Substitutions at the interface between a nanobody and a prophage protein

The starting design was a 115-residue nanobody that rested its three binding loops, CDR1, CDR2 and CDR3, against a strand of the target, a prophage protein, and the helices beside it. All structures and binding effects here were computed rather than measured, and the predictions may be mistaken.

Target sequence: MKDLTLKFADRADFSAFMESIGYYDDESMQGDILIDVIGNVYKETGELTEDGEPVCVKEDGYFVNVRIINDAKKSSIFDKYAIVVEHQLRGWM

Starting nanobody sequence: EVQLVESGGGLVQAGESLRLSCAASGSTGKINIMGWYRQPPGKQREGVAAIYYNGSTDYAESVKGRFAISKANAKNTVYLQMNSLRPEDTAVYYCKVQRGDRNYWGQGTQVTVSS

The two are predicted to dock like this:
């Protein structure tokens, strides 16, 4: 089992990629590769608005977590989009 | 189109329990992931717990051992059992459901834990 974080330019880029690999038409692939779309990620600046809300800036990119259940050969299809993160994005948005 | 109905929030004392529910309706497609997020006062929304369609789960470190996520597939419903509640758990809790490449969010339910 292997967890990856992917970065796409936008949602359309992600959707086109998933369509190109035939993900939604392949039940076996859907069982072997779990998708958690994070989407846009916002980072707190440390400042607050007048109303006490965190001031945030959007990070560049469109983010997706992937969990590969049977990981030997399938992770290479994601190499173009895979990034290294210090913390799993799941806990943020 | 997915519609979410949340319930179970409220005001409780520290150490008590609450159970949140979120029912998804309006579509026959596969739901990839169901989960709970929360927004504490003055902070950004953060992930709490998630359950994948294969039944595997993930938890925020701050809630491990106290919160349990589960689902009833026949009802497209996700639950969050919150035990040993602390004042720090005070937040608006949001249900999230993902189908295909789209995320759907509930309206949120307030959970307030007094000391």

Numbering ran sequentially along each chain, without an antibody scheme. In CDR1, Lys30 formed a salt bridge with target Glu27, and Ile33 lay against target Asp36. In CDR2, Tyr52 and Tyr53 covered target Leu34 and Gln30, while Asp58 paired with target Arg67. In CDR3, Lys96 paired with target Asp36, Gln98 and Asn103 hydrogen-bonded to the backbone of target Val37, and Asp101 met target Phe14 and Ser15. This design was the initial baseline, the running best from which each trial was made and against which it was judged.

Trial 1, p.Asn54Pro in CDR2, was computed to be unfavorable. The asparagine had only grazed target Leu34 and Ile69, yet the variant could not be placed reliably on the target. Proline restricts the backbone and lacks an amide hydrogen, so it may have disturbed the loop's shape.

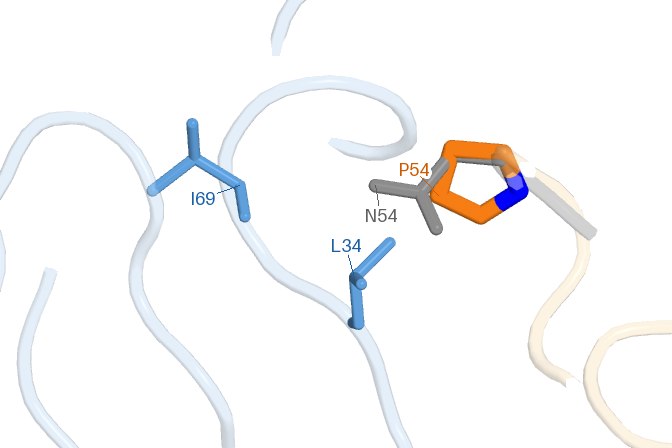
The p.Asn54Pro site, with the old side chain in gray, the new one in orange, and target Leu34 and Ile69 in blue. The close-ups each come from a single predicted structure, whose polar contacts are dashed; a bond that most other predictions lack is treated as absent in the text.

In trial 2, p.Asp101Gln in CDR3 was computed to be unfavorable. The aspartate had leaned on target Phe14 and hydrogen-bonded to target Ser15, whereas glutamine gave no dependable pose. Either the added length or the loss of negative charge near target Arg11 could have been responsible.

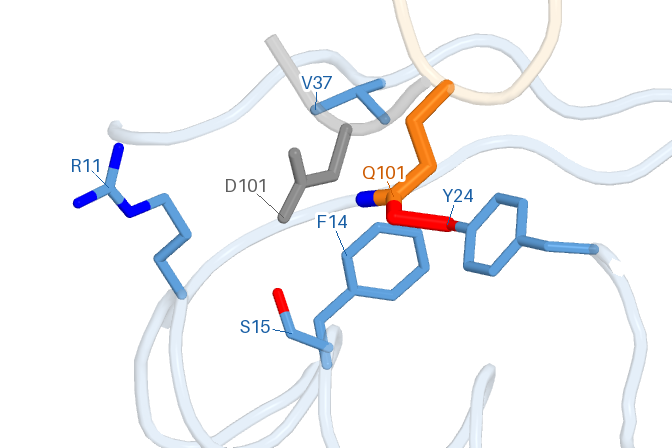
The p.Asp101Gln site with target Arg11, Phe14 and Ser15.

Trial 3 combined p.Tyr52Arg + p.Gly100Ala, with an unfavorable computed result. Binder Tyr52 had covered target Leu34, and Gly100 in CDR3 had brushed target Tyr24 and Val37. The variant's placement was uncertain. A charge beside leucine or reduced flexibility in CDR3 might have hurt, but the two could not be separated.

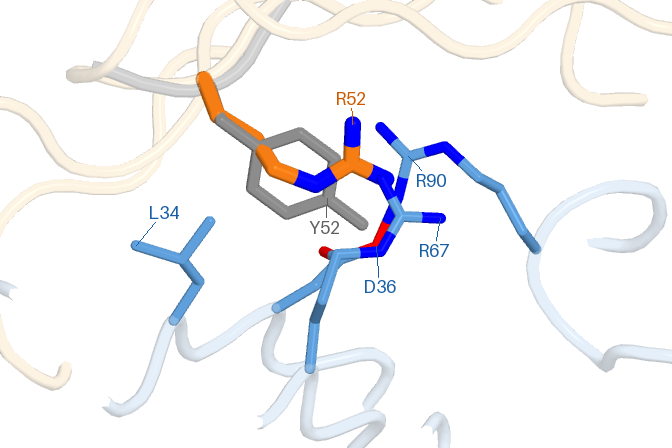
The p.Tyr52Arg site with target Leu34, Asp36, Arg67 and Arg90.

Trial 4, p.Tyr53Ile in CDR2, was computed to be strongly favorable and became the baseline. Tyrosine had rested on target Gln30, while isoleucine also reached target Tyr23 and Tyr24. Binder Asn32 gained a hydrogen bond to target Tyr24 and contact with target Ile35. The smaller, branched side chain probably let the loops settle differently against this surface. The gain came even though binder Asn103 lost its bond to the target Val37 backbone and binder Lys96 approached the similarly charged target Arg90.

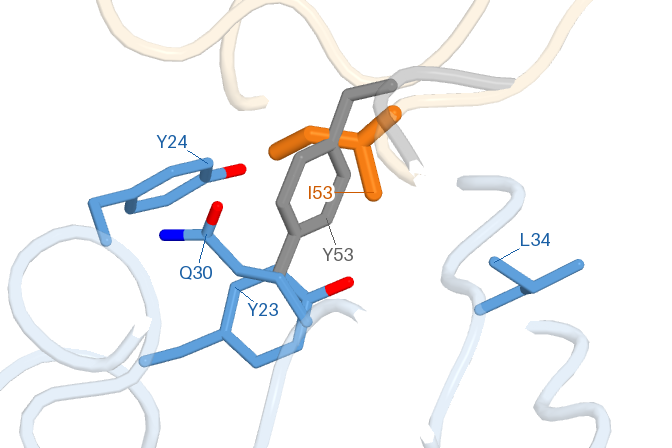
The p.Tyr53Ile site with target Tyr23, Tyr24 and Gln30.

For trial 5, p.Arg102Trp in CDR3, the computed effect was unfavorable. Arginine had sat near the positive charge of target Arg11. Tryptophan lay against that residue instead, and the backbone of binder Asp101 gained a hydrogen bond to it. These seemingly helpful changes did not explain the result.

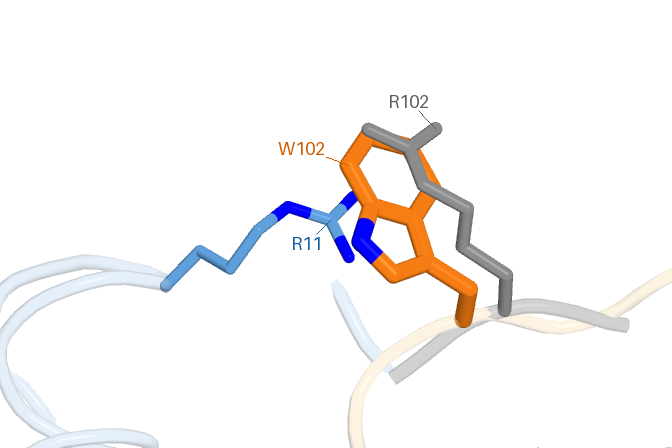
The p.Arg102Trp site beside target Arg11.

Trial 6 introduced p.Asn32Thr in CDR1, which was computed to be favorable and was kept. Asparagine had bonded to target Tyr24 and touched target Ile35, while threonine only skimmed target Tyr23 and Tyr24. CDR3 took up the former partners: Gln98 bonded to the target Ile35 backbone, and the Gly100 backbone to target Tyr24. Binder Asp101 also settled against target Ser15. The shorter residue may have made room for this arrangement, although binder Ile53 lost contact with target Tyr24 and binder Gln98 lost a bond to target Asp36.

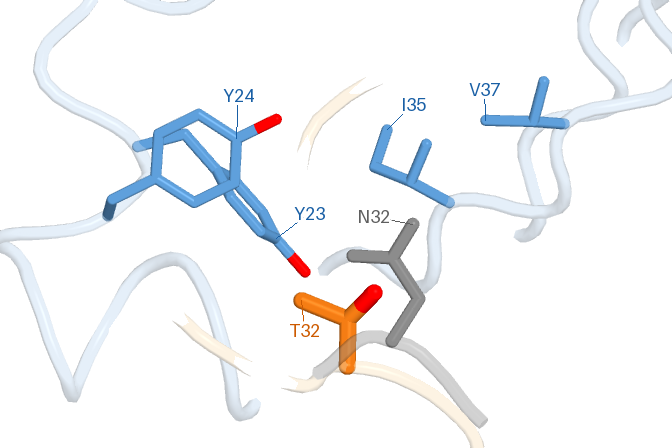
The p.Asn32Thr site with target Tyr23, Tyr24 and Ile35.

Trial 7 applied p.Arg102Trp to the new baseline, where it was computed to be unfavorable. Both side chains lay against target Arg11. With tryptophan, binder Asp101 gained a backbone bond to that arginine but no longer pressed on target Ser15, and binder Gly100 lost its bond to target Tyr24. The bulky ring may have shifted its neighbors in the loop.

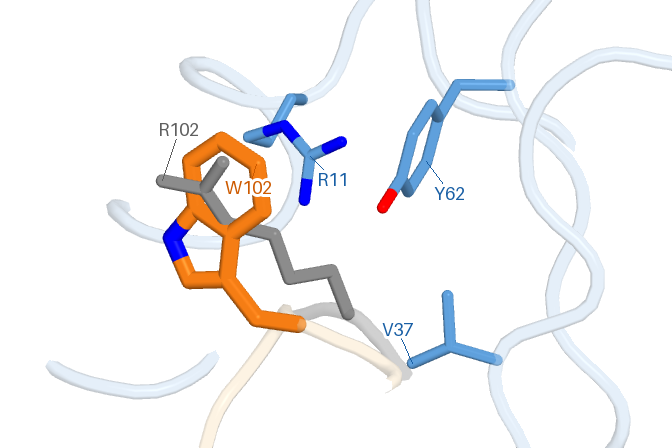
The p.Arg102Trp site with target Arg11, Val37 and Tyr62.

In trial 8, p.Gly35Leu in CDR1 was computed to be strongly unfavorable. Glycine had made no lasting target contact, and leucine reached target Trp92. Binder Asp58 also met that tryptophan, and binder Lys30 paired with target Glu27. However, binder Gln98 lost its bond to the target Ile35 backbone, and binder Arg102 no longer rested on target Arg11. Filling this space may have wedged CDR3 out of position.

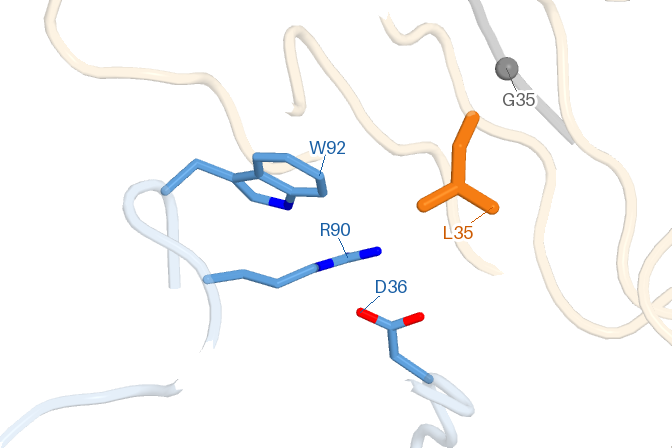
The p.Gly35Leu site with target Asp36, Arg90 and Trp92.

Trial 9, p.Asn54Glu, had a strongly unfavorable computed effect. The asparagine by then rested on target Leu34, and glutamate left the binder without a trustworthy pose. Taken with the proline result, this suggested that the CDR2 turn suited a small, neutral residue with an adaptable backbone.

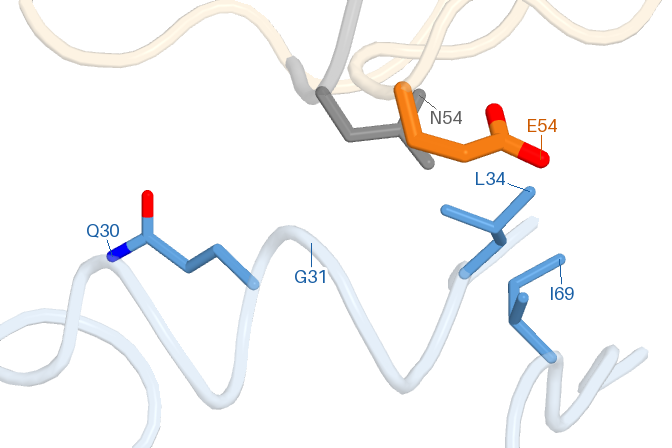
The p.Asn54Glu site with target Gln30, Gly31, Leu34 and Ile69.

The substitution in trial 10, p.Ile53Met, was computed to be strongly unfavorable. Both residues touched target Gln30, so the contacts offered no explanation. Since isoleucine had also outperformed tyrosine, its compact shape may have mattered more than hydrophobicity alone.

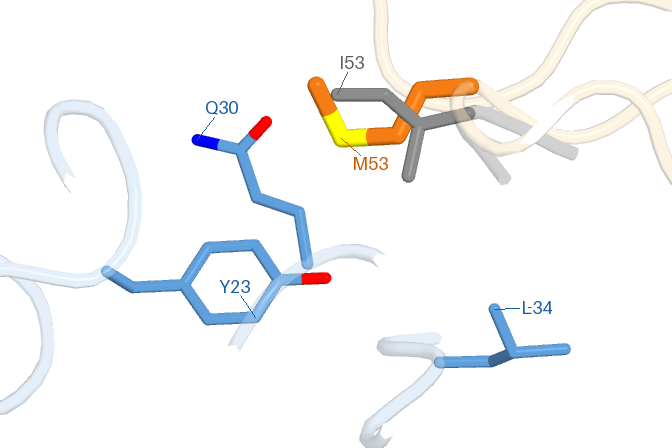
The p.Ile53Met site with target Tyr23, Gln30 and Leu34.

Trial 11 paired p.Lys30Val + p.Gly100Glu, a combination computed to be favorable, and both were carried forward. In CDR1, valine lay against target Tyr24 as lysine had. In CDR3, glutamate kept the backbone hydrogen bond to that tyrosine and added packing against it, despite lying near the negative charge of target Glu19. Fuller enclosure of the ring was a plausible benefit, but neither substitution was tested alone.

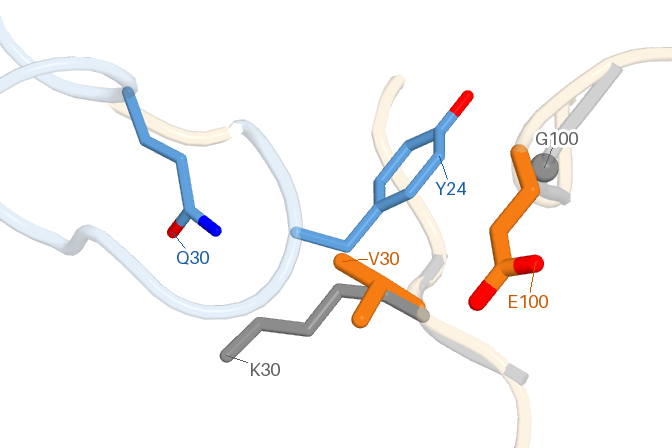
The p.Lys30Val + p.Gly100Glu sites with target Tyr24 and Gln30.

Trial 12 brought p.Arg102Trp into this baseline and was computed to be unfavorable. Tryptophan kept the contact with target Arg11 without the like charge, binder Asp101 gained a backbone bond to that residue, and binder Asp58 paired with target Arg67. But binder Glu100 lost its bond to target Tyr24 and binder Asp101 its packing on target Ser15, again suggesting a cost to the adjoining loop.

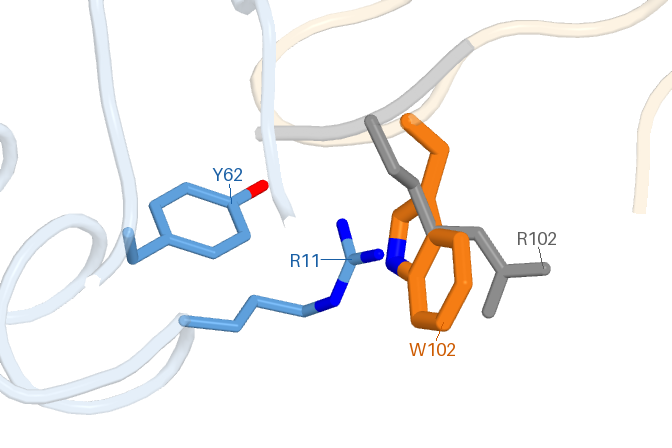
The p.Arg102Trp site with target Arg11 and Tyr62.

In trial 13, p.Asp101Arg was computed to be strongly unfavorable. Aspartate had nestled among target Arg11, Phe14 and Ser15, with its backbone bonded to target Tyr62. No reliable pose emerged for arginine, whose length and positive charge probably suited that niche poorly.

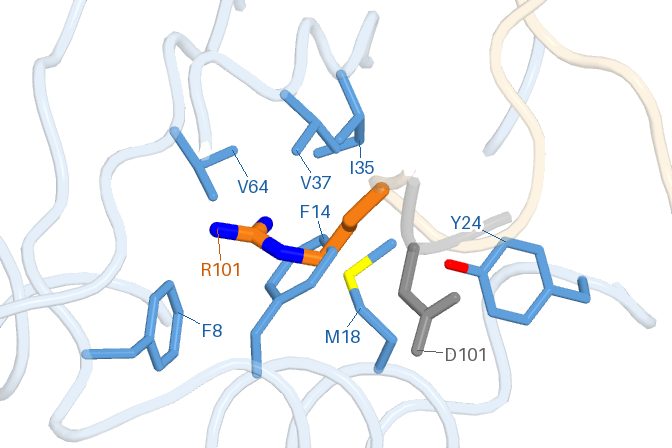
The p.Asp101Arg site with target Phe14, Met18, Tyr24 and Val37.

Trial 14 changed neighbors in CDR2, p.Tyr52Ser + p.Ile53Val, and the computed outcome was unfavorable. Serine kept the tyrosine's contact with target Leu34 but not with target Trp92, while valine still met target Gln30. Binder Asn54 gained a bond to the target Gly31 backbone. Shrinking both residues may have sacrificed too much buried surface, though their separate shares were unknown.

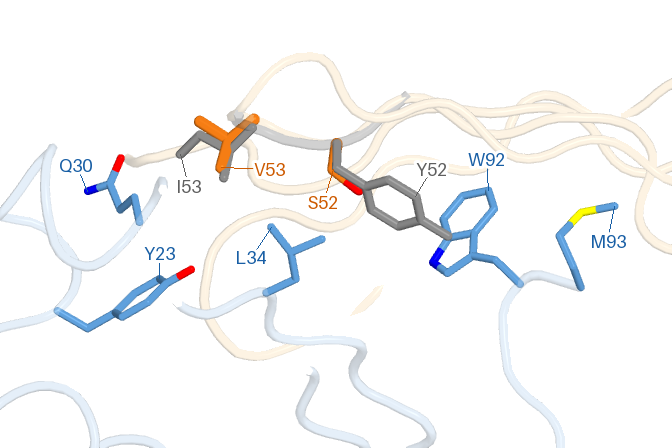
The p.Tyr52Ser + p.Ile53Val sites with target Gln30, Leu34 and Trp92.

Trial 15, p.Tyr52Ala + p.Asp101Ser, was computed to be strongly unfavorable. Alanine retained target Leu34 but lost target Trp92, which binder Asp58 now touched. Serine retained the contacts with target Phe14, Ser15 and Tyr62 but lost target Arg11, and binder Ala50 left target Met93. Removing the ring, the charge or both could have caused the decline.

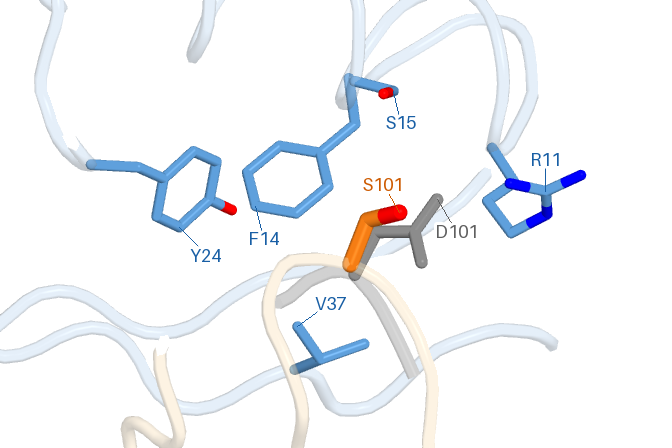
The p.Asp101Ser site with target Arg11, Phe14 and Ser15.

For trial 16, p.Gln98Ile + p.Glu100Gly in CDR3, the computed effect was strongly unfavorable. Isoleucine still touched target Val37 but gave up glutamine's contact with target Asp36 and its bonds to the backbone of target Ile35 and Val37. Glycine kept the backbone bond to target Tyr24 without the packing. These losses may have outweighed gains elsewhere, including a bond from binder Thr32 to the target Ile35 backbone, but neither substitution could be singled out.

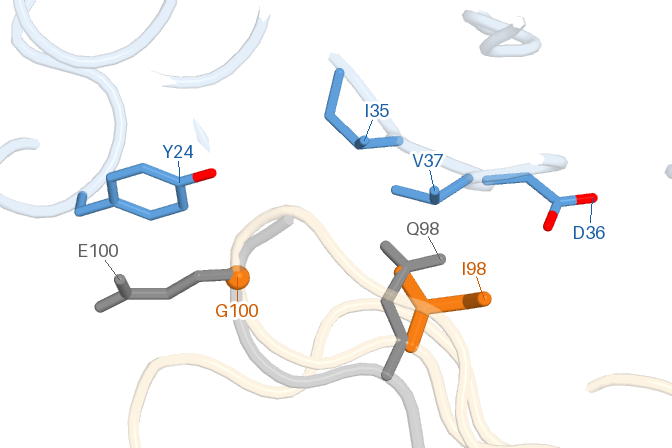
The p.Gln98Ile + p.Glu100Gly sites with target Tyr24, Ile35, Asp36 and Val37.

Trial 17, p.Asp101Asn, was computed to be strongly unfavorable. Asparagine still engaged target Arg11, Phe14, Ser15 and Tyr62, even adding hydrogen bonds. Farther away, target Trp92 traded binder Tyr52 for binder Ile33 and Tyr37, and target Met93 lost binder Ala50 and Asp58. Because asparagine is nearly the same size as aspartate, the result pointed to the negative charge, which every replacement at this position had removed.

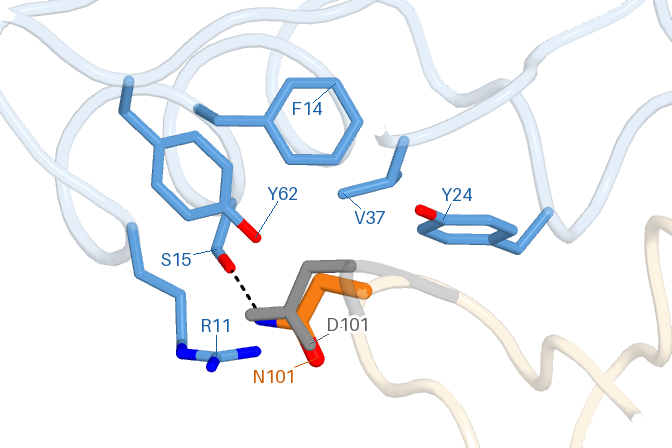
The p.Asp101Asn site with target Arg11, Phe14, Ser15 and Tyr62.

Trial 18 joined p.Ser56Thr + p.Arg102Glu, with an unfavorable computed result. In CDR2, threonine only grazed target Leu34, as serine had. Glutamate formed a salt bridge with target Arg11, but binder Glu100 lost its bond to target Tyr24 and binder Asp101 its packing on target Ser15. The losses resembled those in trials 7 and 12, hinting that a charge pair could not make up for an altered loop, although threonine might also have contributed.

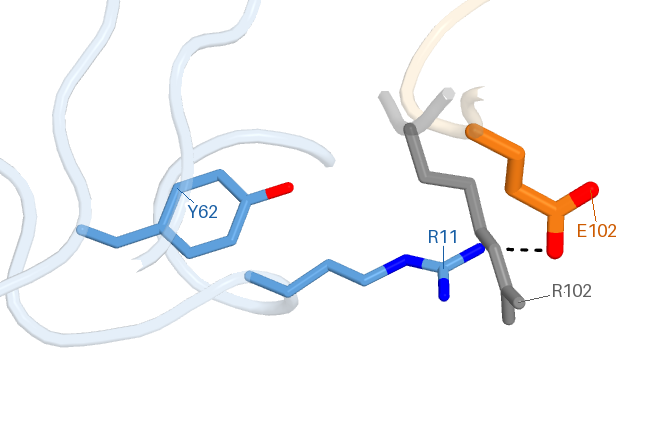
The p.Arg102Glu site with target Arg11 and Tyr62.

Trial 19, p.Gln98Val + p.Arg102Trp, was computed to be favorable, and both substitutions were kept. Valine rested on target Val37 without glutamine's hydrogen bonds, while binder Thr32 took over the bond to the target Ile35 backbone. Tryptophan reached target Tyr62 as well as target Arg11. Target Trp92 exchanged binder Tyr52 for binder Ile33, and contacts with target Met93 were lost. Tryptophan alone had been unfavorable on this same baseline, so the small valine may have let CDR3 accommodate the ring. Valine was never tried by itself.

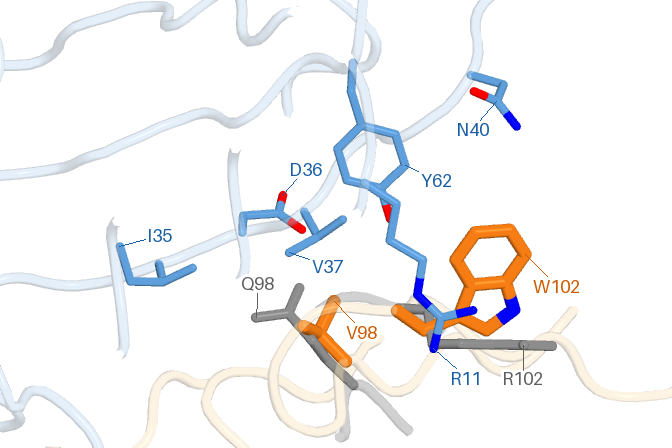
The p.Gln98Val + p.Arg102Trp sites with target Arg11, Ile35, Val37 and Tyr62.

The best design overall carried p.Lys30Val + p.Asn32Thr + p.Tyr53Ile + p.Gln98Val + p.Gly100Glu + p.Arg102Trp. It was computed to be far more favorable than the start, with a confidently predicted interface.

Final nanobody sequence: EVQLVESGGGLVQAGESLRLSCAASGSTGVITIMGWYRQPPGKQREGVAAIYINGSTDYAESVKGRFAISKANAKNTVYLQMNSLRPEDTAVYYCKVVREDWNYWGQGTQVTVSS

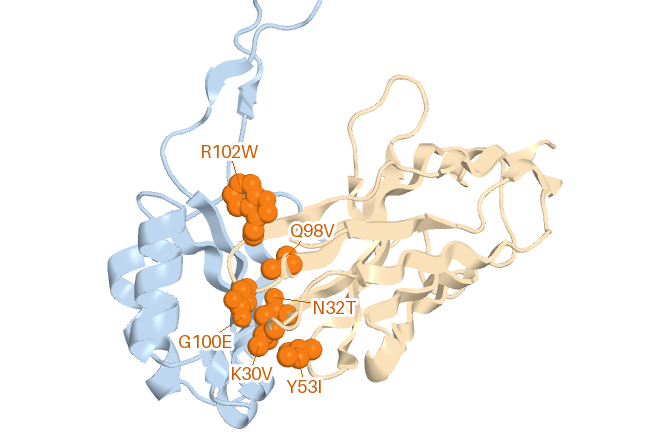
The whole final complex, with the target in pale blue, the binder in pale orange and the side chains that differ from the start as orange spheres.

The predictions favored a binder that gripped the target strand from Leu34 to Ile38 and covered the surfaces on either side. Along the strand, binder Thr32, Lys96 and Asn103 supplied hydrogen bonds to the backbone, Lys96 also paired with target Asp36, and binder Tyr52 and Asn54 covered target Leu34. On the helices, the clearest preferences were for a short acidic residue, binder Asp101, which ended in a salt bridge with target Arg11, and a compact branched one, binder Ile53, against target Gln30. Binder Val30 and Glu100 were favored together around target Tyr24, as were binder Val98 and Trp102 against target Val37, Arg11 and Tyr62. Binder Ile33, Tyr37, Ala50, Asp58 and Ala60 surrounded target Trp92, though none was varied.

The predictions disfavored removing the charge at binder position 101, as well as leucine in place of binder Gly35, tyrosine or methionine at 53, and proline or glutamate at 54. Replacing binder Tyr52 was also disfavored, although only tested alongside other substitutions. Relieving the like charge at binder position 102 was not enough by itself, and tryptophan there was favored only with valine at 98.